# Substitutions in a nanobody directed at a Bacillaceae monooxygenase family protein

The target was a protein of the antibiotic biosynthesis monooxygenase family from Bacillaceae, possibly a single domain of it. The binding site combined a largely helical surface with a neighbouring loop and strand.

Target sequence: MVTEQATLIIKQDLVSEFVVAIGEAFPLLINNAGYLSHQLMQSIEFPNHFLLIVQWATLEDHVNGFIGSSQFSKWEQRIKHFFSEEPTVLHYYMIQ

Starting binder, a nanobody (VHH) of 123 residues: QVQLVESGGGLAKPGGSLRLSCVATGTIYKIYIMGWYRQAPGKDRELVAEINIRGDTNYADSVKGRFTISRDDAKNAVYLQMSDLKSEDTAVYYCNIFEFPRIGGPYKALYYWGQGTRVTVSS

The predicted pose of the binder on its target:
Amino acid sequence: MVTEQATLIIKQDLVSEFVVAIGEAFPLLINNAGYLSHQLMQSIEFPNHFLLIVQWATLEDHVNGFIGSSQFSKWEQRIKHFFSEEPTVLHYYMIQ
Amino acid sequence: QVQLVESGGGLAKPGGSLRLSCVATGTIYKIYIMGWYRQAPGKDRELVAEINIRGDTNYADSVKGRFTISRDDAKNAVYLQMSDLKSEDTAVYYCNIFEFPRIGGPYKALYYWGQGTRVTVSS
Repeated sequence: MVTEQATLIIKQDLVSEFVVAIGEAFPLLINNAGYLSHQLMQSIEFPNHFLLIVQWATLEDHVNGFIGSSQFSKWEQRIKHFFSEEPTVLHYYMIQ
Repeated sequence: QVQLVESGGGLAKPGGSLRLSCVATGTIYKIYIMGWYRQAPGKDRELVAEINIRGDTNYADSVKGRFTISRDDAKNAVYLQMSDLKSEDTAVYYCNIFEFPRIGGPYKALYYWGQGTRVTVSS
């Protein structure tokens, strides 16, 4: 099991629209082999900063499976115009 | 670092054709999505066409049936064949790629943009 952490920094005047748009886009993420769960979190200190946390069965399910799919192309097209900065995407193993 | 070099822009007459090319150079791992965007004066940048690593394409409605995107992964290149050009196609055209970093390698940017190539369609 691998944890994806995506840091999403949103244009300040589009935060409410972003929350709606990404919510409508989640079926494109959920309906992939190896998807296990996700959480979307908003920063208290910077309300335009978000963490998207996704659990994948394997790293390859995210990087080759989802990112290489037409679902990712559609996901990206629905949300990337909201970004004021490029997302940071990292992966973690659970240790404890 | 990745650099995108666009070419093939210029002046065309209505009904004419142009072929845009973009070549990615530098340290390249795996380019998942390649695409073309355009920006006309006073308008927002908009998607024209994109193609993913599996060959799936997506076109703006305004260019469907007139423009064709293709990619050559051996050359890290993306092309836009533009046919039946109209005055509303006048814009600066930008190449864009989405690359995902090699796992275990140095972290790098996910998106890269070209400098743009101008397309002018006038009678």

All structures and effects on binding were computed rather than measured. Residues are numbered sequentially along each chain, not by an antibody scheme.

In the starting model, binder Tyr32, Ile33, Phe98 and Phe100 covered a hydrophobic patch comprising target Val63, Ile67 and Phe72. Binder Tyr37, Glu50 and Tyr111 met the polar target residues Glu76, Gln77 and Lys80. Each variant was compared with the best design at that point, termed the parent sequence, and its substitutions were carried forward only where stated.

## Tyr107Trp

Of the parent sequence and the Tyr107Trp variant, the parent was predicted to be by far the better binder. In CDR3, Tyr107 had rested on target Thr88 and hydrogen-bonded to the backbone of target Val89. Tryptophan lacks the hydroxyl and has a larger ring system, but the variant could not be placed reliably, so the cause remained uncertain.

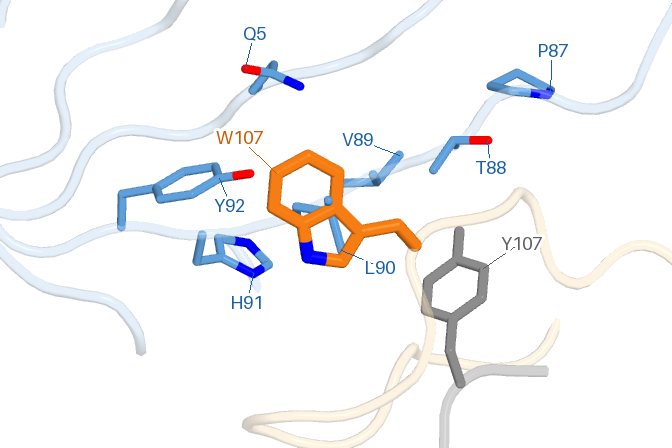
Tyr107Trp overlaid on the parent pose, with the old side chain in gray, the new in orange and target residues, including Thr88 and Val89, in blue. The close-ups each come from a single predicted structure, whose polar contacts are dashed; the discussion ignores those that don't recur across predictions.

## Lys108Arg and Tyr111His

With Lys108Arg and Tyr111His in CDR3, the computed interface was far worse than that of the parent sequence. Binder Lys108 had lacked a stable contact, whereas Tyr111 had hydrogen-bonded to target Glu76 and lain against Lys80 and Glu86. No dependable model of the complex emerged, and this comparison could not separate the two effects.

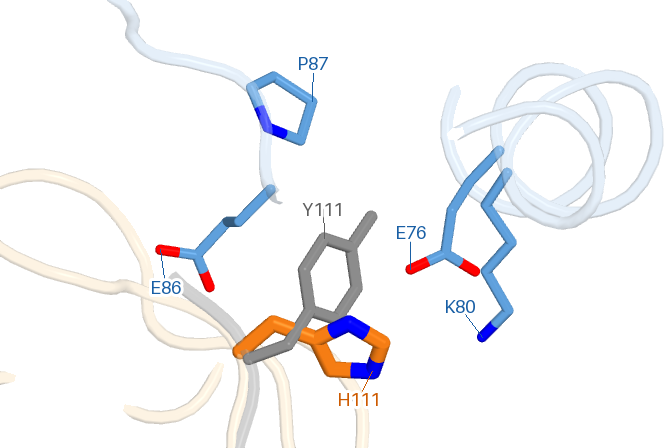
Tyr111His overlaid on the parent pose beside target Glu76, Lys80 and Glu86.

## Ile33Arg and Glu50Thr

Together, Ile33Arg in CDR1 and Glu50Thr in CDR2 were predicted to be highly detrimental to binding. Ile33 had packed against target Phe72 and Ser73, while Glu50 had hydrogen-bonded to target Gln77 despite the nearby like charge of Glu76. Introducing charge at a hydrophobic contact or shortening a polar side chain could each have been costly, although the variant's binding geometry was unresolved.

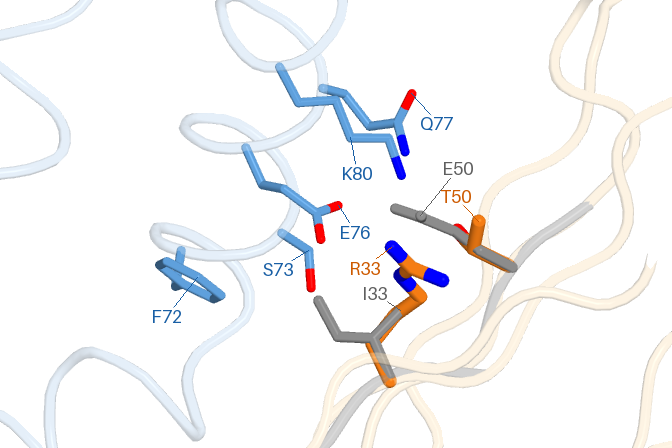
Ile33Arg and Glu50Thr overlaid on the parent pose near target Phe72, Ser73 and Gln77.

## Asp56Thr and Ile103Tyr

The predicted consequence of Asp56Thr with Ile103Tyr was a large loss in complex formation. Asp56 in CDR2 had only grazed target Ser70, and Ile103 in CDR3 had leaned on target Leu59. These modest contacts did not explain the size of the loss, and the variant had no reliable placement.

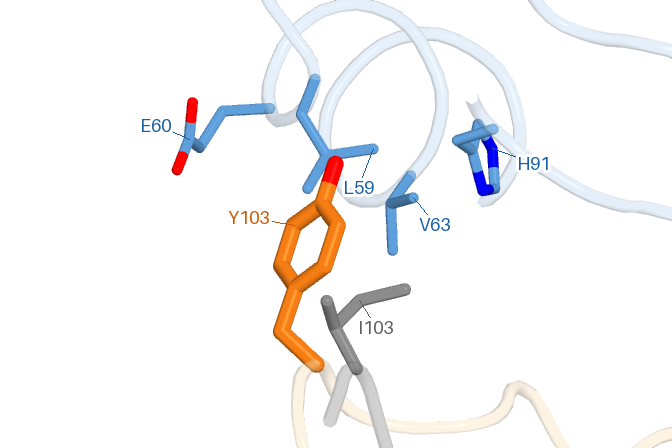
Ile103Tyr overlaid on the parent pose near target Leu59, Glu60 and Val63.

## Ile53Leu and Tyr107Leu

The parent sequence was expected to bind far better than the variant carrying Ile53Leu and Tyr107Leu. Ile53 in CDR2 had made marginal contact with target Gly68. Leucine at binder position 107 removed the aromatic side chain beside target Thr88 and Val89, a plausible cause that could not be established from a paired change with an uncertain structure.

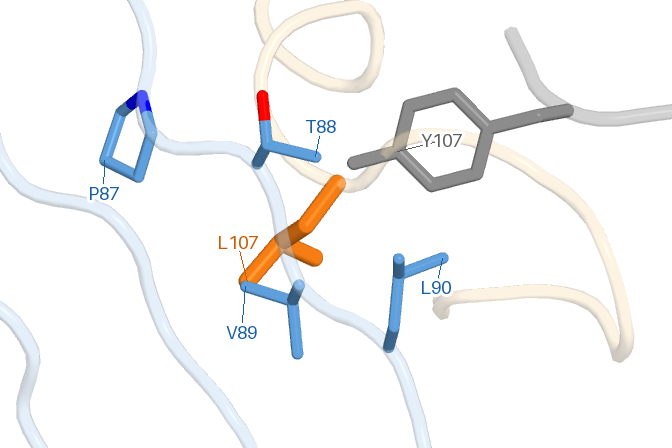
Tyr107Leu overlaid on the parent pose beside target Thr88 and Val89.

## Asn96Asp and Ile103Met

For Asn96Asp with Ile103Met, both in CDR3, the modelled interface was much poorer than the parent's. Asn96 had just reached target Lys80, and Ile103 had contacted target Leu59. Aspartate might in principle pair with that lysine, and methionine remains hydrophobic, but no trustworthy complex was obtained to show either interaction.

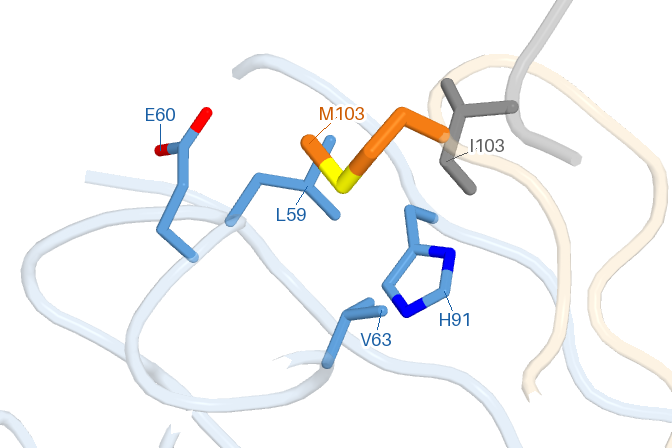
Ile103Met overlaid on the parent pose near target Leu59, Val63 and His91.

## Ile33Asn and Asn52Arg

Applied together, Ile33Asn and Asn52Arg were predicted to impair binding. Asn52 in CDR2 had skimmed target Gly68, Ser69, Ser70 and Ser73, and the variant's orientation was uncertain. Both polar replacements of binder Ile33 had now accompanied losses, suggesting that target Phe72 preferred a hydrophobic neighbour, though neither was tested alone.

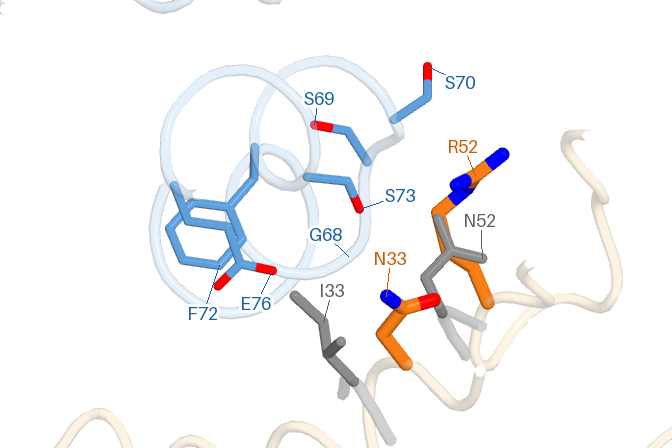
Ile33Asn and Asn52Arg with target Gly68, Ser70, Phe72 and Ser73.

## Lys108Arg

On its own, Lys108Arg brought a large predicted loss of binding. The binder's lysine had held no persistent contact and the variant could not be positioned with confidence, so contacts offered no explanation. This substitution could therefore have accounted for the earlier loss with Tyr111His, leaving the histidine's effect unknown.

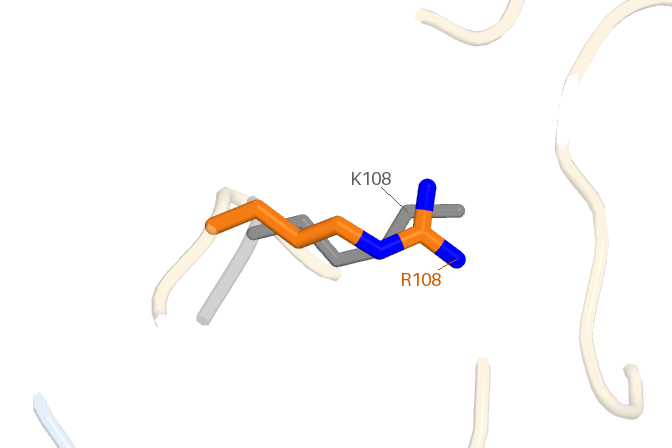
Lys108Arg overlaid on the parent pose, with no target residue close enough to be drawn.

## Pro106Ala and Lys108Arg

Between the parent sequence and the variant with Pro106Ala and Lys108Arg, the better predicted binder was the variant, which became the new parent. Neither CDR3 position had engaged the target steadily before. Now Ala106 lay against target Leu90, and Arg108 rested on target Thr88 and formed a salt bridge with Glu86. Binder Tyr107 left target Thr88, met Val63 and made a backbone-to-backbone hydrogen bond with Val89. Binder Phe100 exchanged target His91 for His62, and binder Ile103 released target Leu59.

Since Lys108Arg alone had been unfavorable, Pro106Ala made the difference in that background. Removing the constraint of proline probably let the loop align with the target strand.

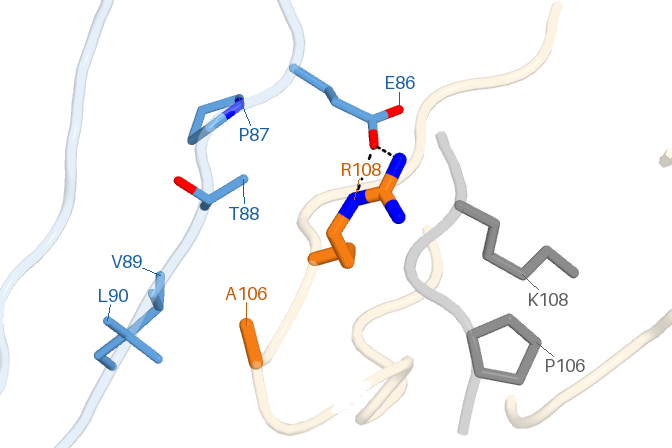
Pro106Ala and Lys108Arg near target Glu86, Thr88 and Leu90, with the old binder overlaid on the new pose.

## Glu50Lys and Phe98Tyr

The interface computed for Glu50Lys with Phe98Tyr was far worse than that of the new parent. Binder Glu50 had hydrogen-bonded to target Gln77, and Phe98 in CDR3 had packed against target Phe72. Charge reversal near target Lys80 or a hydroxyl on the hydrophobic patch might have been responsible, but there was no reliable structure to consult.

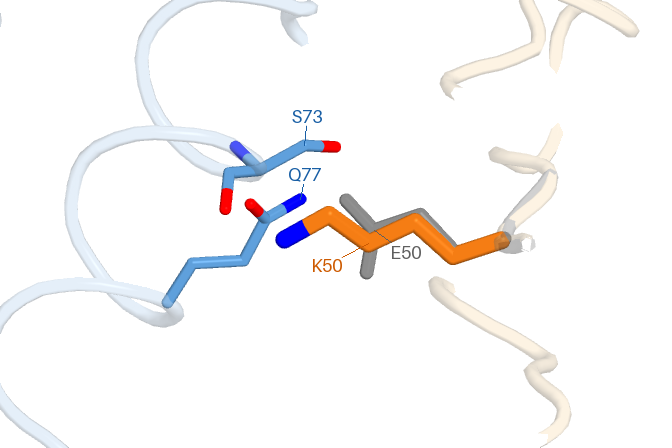
Glu50Lys overlaid on the parent pose beside target Ser73 and Gln77.

## Arg54Asp

In CDR2, Arg54Asp was predicted to be detrimental to binding. The arginine had hydrogen-bonded to the backbone of target Asn64 and Gly68, whereas the aspartate only brushed Gly68. Binder Asp56 also lost its packing against target Ser70. A carboxylate cannot donate hydrogen bonds to backbone carbonyls and may have been repelled by them.

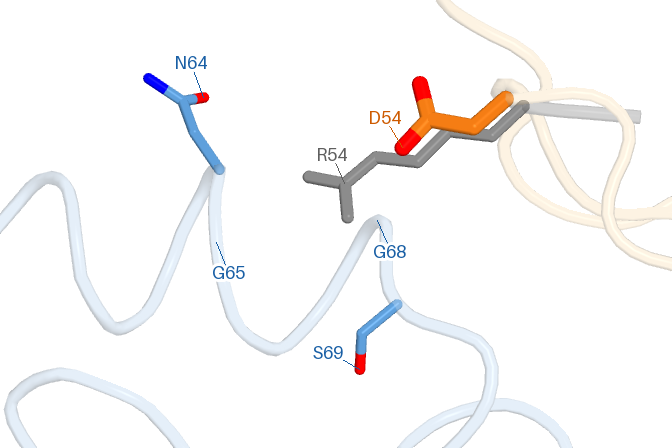
Arg54Asp with target Asn64, Gly65, Gly68 and Ser69.

## Arg54Gly and Tyr107Trp

Arg54Gly with Tyr107Trp made no appreciable difference to predicted binding, and the parent was retained. Binder Gly54 had no lasting contact, while Trp107 preserved the tyrosine's packing against target Val63, Val89 and His91 and its backbone hydrogen bond. The rearranged loop apparently accommodated a tryptophan that the starting loop had not. Binder Arg54 also seemed dispensable, unless the two substitutions had offset each other.

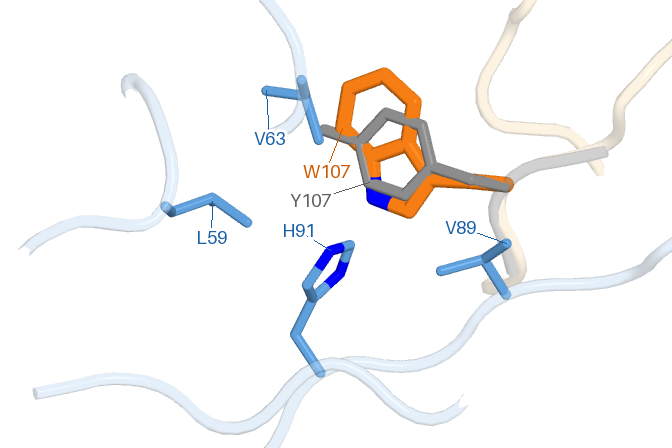
Tyr107Trp with target Val63, Val89 and His91.

## Asn58Asp

The Asn58Asp variant was predicted to bind better than the parent sequence and replaced it. This CDR2 position kept its hydrogen bond to target Gln77 and gained a salt bridge with target Lys74. Elsewhere, binder Glu50 acquired a salt bridge with target Lys80, while binder Tyr32 lost its hydrogen bond to the backbone of target Val63. The benefit probably came from adding a complementary charge with almost no change in shape.

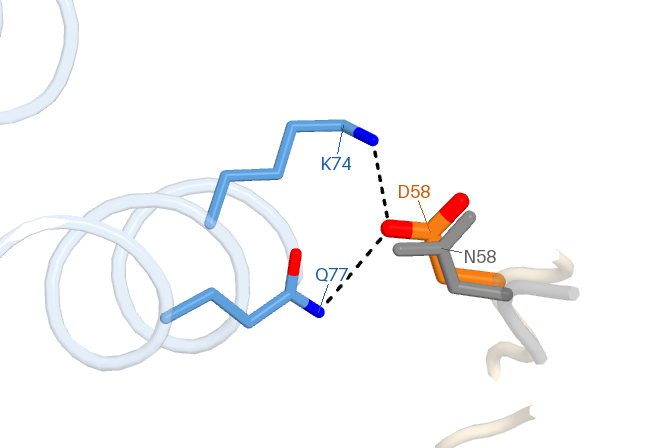
Asn58Asp with target Lys74 and Gln77.

## Leu110Lys

With Leu110Lys, the computed interface was about equal to that of the parent, which was kept. This CDR3 residue still lay against target Glu86 and now formed a salt bridge with it. The cost of desolvating the charges may have cancelled their attraction.

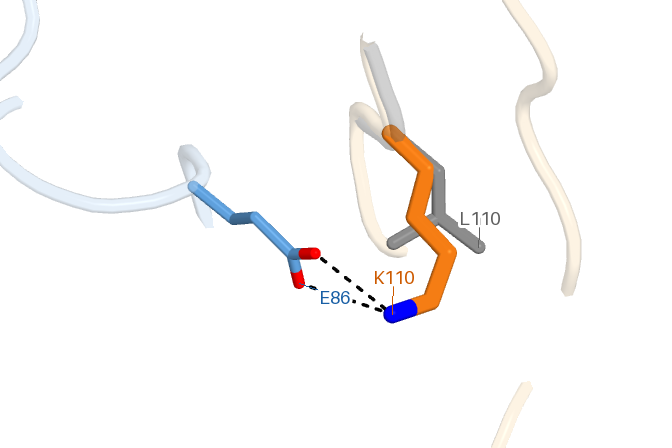
Leu110Lys beside target Glu86.

## Tyr107Glu and Arg108Met

In combination, Tyr107Glu and Arg108Met were expected to harm binding severely. Binder Tyr107 had contacted target Val63 and His91 while pairing with the Val89 backbone, and binder Arg108 had rested on target Thr88. The variant yielded no convincing complex. A carboxylate would plausibly suit the aromatic ring's position poorly, although the methionine may also have contributed.

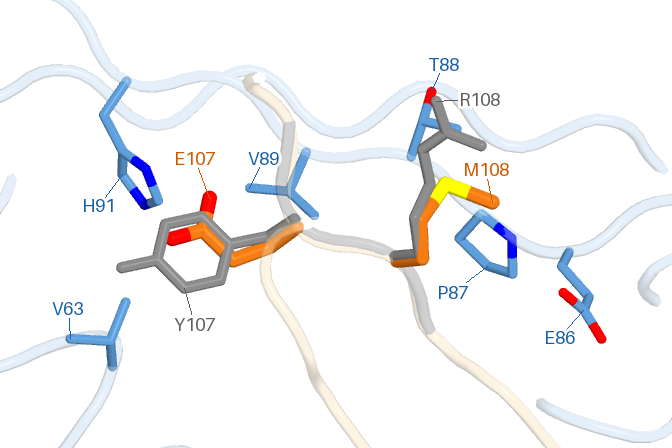
Tyr107Glu and Arg108Met with target Val63, Thr88, Val89 and His91.

## Glu99Gln

Glu99Gln left predicted complex formation essentially unchanged and was not adopted. Neither residue at this CDR3 position engaged the target consistently, which suggested that its charge mattered little to the interface.

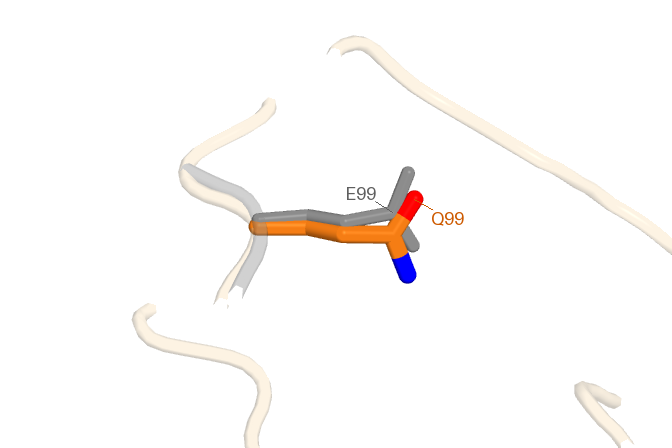
Glu99Gln, with no target residue near enough to be shown.

## Asn52Ser and Leu110Phe

Against the variant with Asn52Ser and Leu110Phe, the parent was much the stronger predicted binder. Of the asparagine's light contacts, binder Ser52 kept only that with target Gly68, while binder Phe110 lay against target Glu86 as leucine had. The salt bridge between binder Asp58 and target Lys74 disappeared. This may have contributed to the loss but could not be assigned to either substitution.

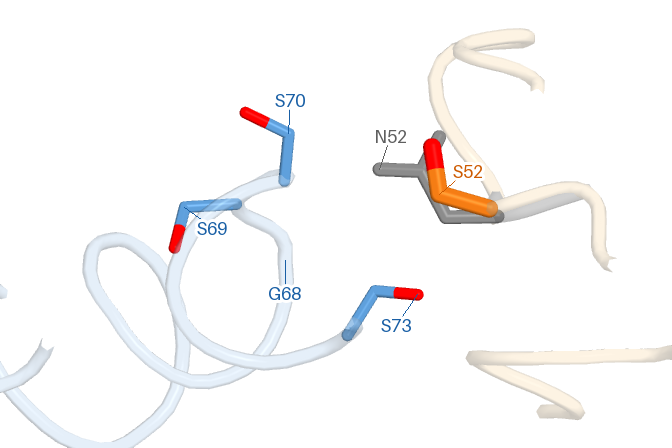
Asn52Ser with target Gly68, Ser69, Ser70 and Ser73.

## Ala109Tyr and Tyr111Gln

The modelled interface for Ala109Tyr with Tyr111Gln was worse than the parent's. In CDR3, Tyr109 kept the alanine's packing and backbone hydrogen bond with target Pro87 and also reached Phe72 and Val89, while binder Phe98 gained contact with target Glu76. Binder Gln111, however, held target Lys80 but not Phe83. Binder Glu50 lost its salt bridge with target Lys80, and binder Leu47 its contact with target Gln77. These losses apparently outweighed the added packing.

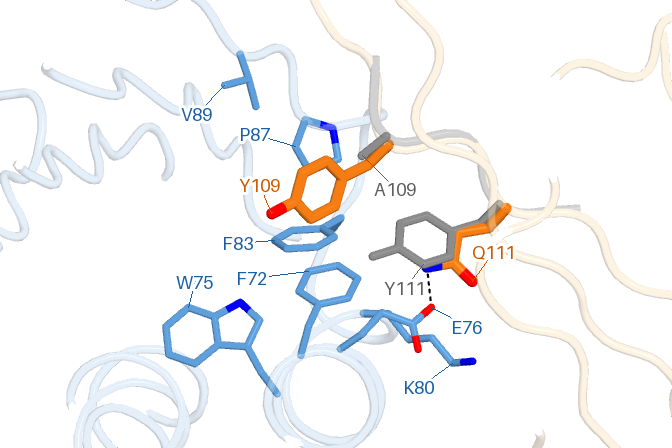
Ala109Tyr and Tyr111Gln with target Phe72, Lys80, Phe83 and Pro87.

## Asp56Glu and Asp58Ile

Applied to CDR2, Asp56Glu and Asp58Ile were predicted to weaken binding. Glu56 hydrogen-bonded to the backbone of target Ser70, where aspartate had only packed. Ile58 lay against target Ser73 and Lys74 but gave up the salt bridge to Lys74 and the hydrogen bond to Gln77. Binder Tyr32 regained its bond to target Val63, whereas binder Glu50 and Tyr111 lost their links to target Lys80 and Phe83, respectively. The loss of charge pairing was a likely cause.

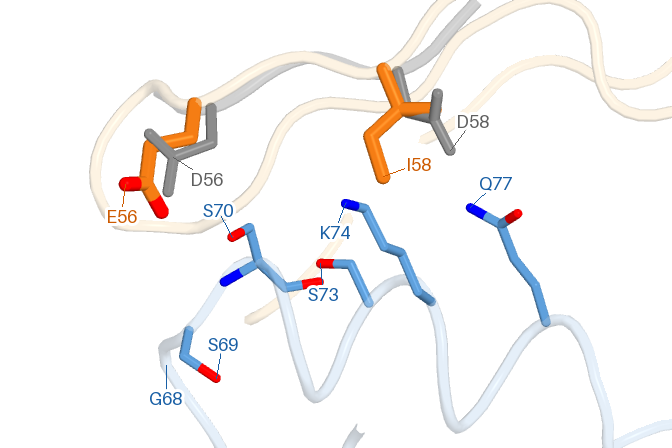
Asp56Glu and Asp58Ile with target Ser70, Lys74 and Gln77.

## The final design: Asn58Asp, Pro106Ala and Lys108Arg

The best design overall carried Asn58Asp, Pro106Ala and Lys108Arg. Its interface was modelled with confidence, and it was predicted to bind far better than the starting nanobody.

Final sequence: QVQLVESGGGLAKPGGSLRLSCVATGTIYKIYIMGWYRQAPGKDRELVAEINIRGDTDYADSVKGRFTISRDDAKNAVYLQMSDLKSEDTAVYYCNIFEFPRIGGAYRALYYWGQGTRVTVSS

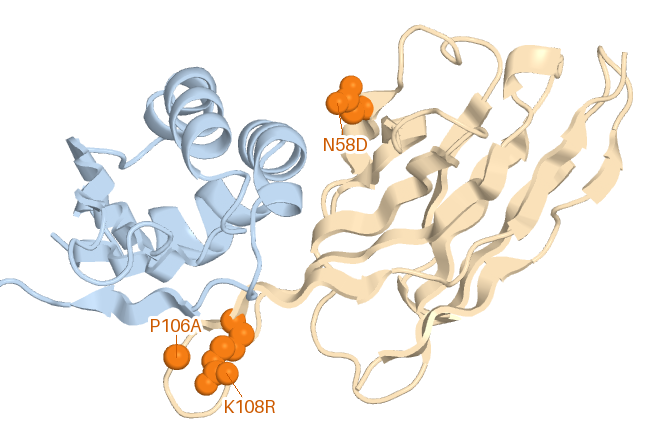
The final complex, with the target in pale blue, the binder in pale orange and the side chains that differ from the start as orange spheres.

The predictions favored hydrophobic or aromatic side chains at binder positions 32, 33, 98 and 100, covering target Val63, Ile67 and Phe72. Beside this patch they favored acidic residues at binder positions 50 and 58, which paired with target Lys80 and Lys74, respectively, and both hydrogen-bonded to Gln77. Binder Tyr37, Asn96, Tyr111 and Trp113 further surrounded target Lys80, with binder Tyr111 also reaching target Phe83.

Along the target strand and its adjoining loop, the favored CDR3 combined Ala106 with Arg108 and an aromatic residue at 107, and made backbone hydrogen bonds to target Val89 and Pro87. In the final model binder Arg108 kept its packing against target Thr88 but not its salt bridge, so the fit of the loop probably mattered more than that charge pair.

The predictions disfavored aspartate at binder position 54, and Arg108 while Pro106 remained. Less directly, paired substitutions argued against polar residues at binder position 33, non-aromatic residues at 107 or 111, and removal of the acids at 50 and 58.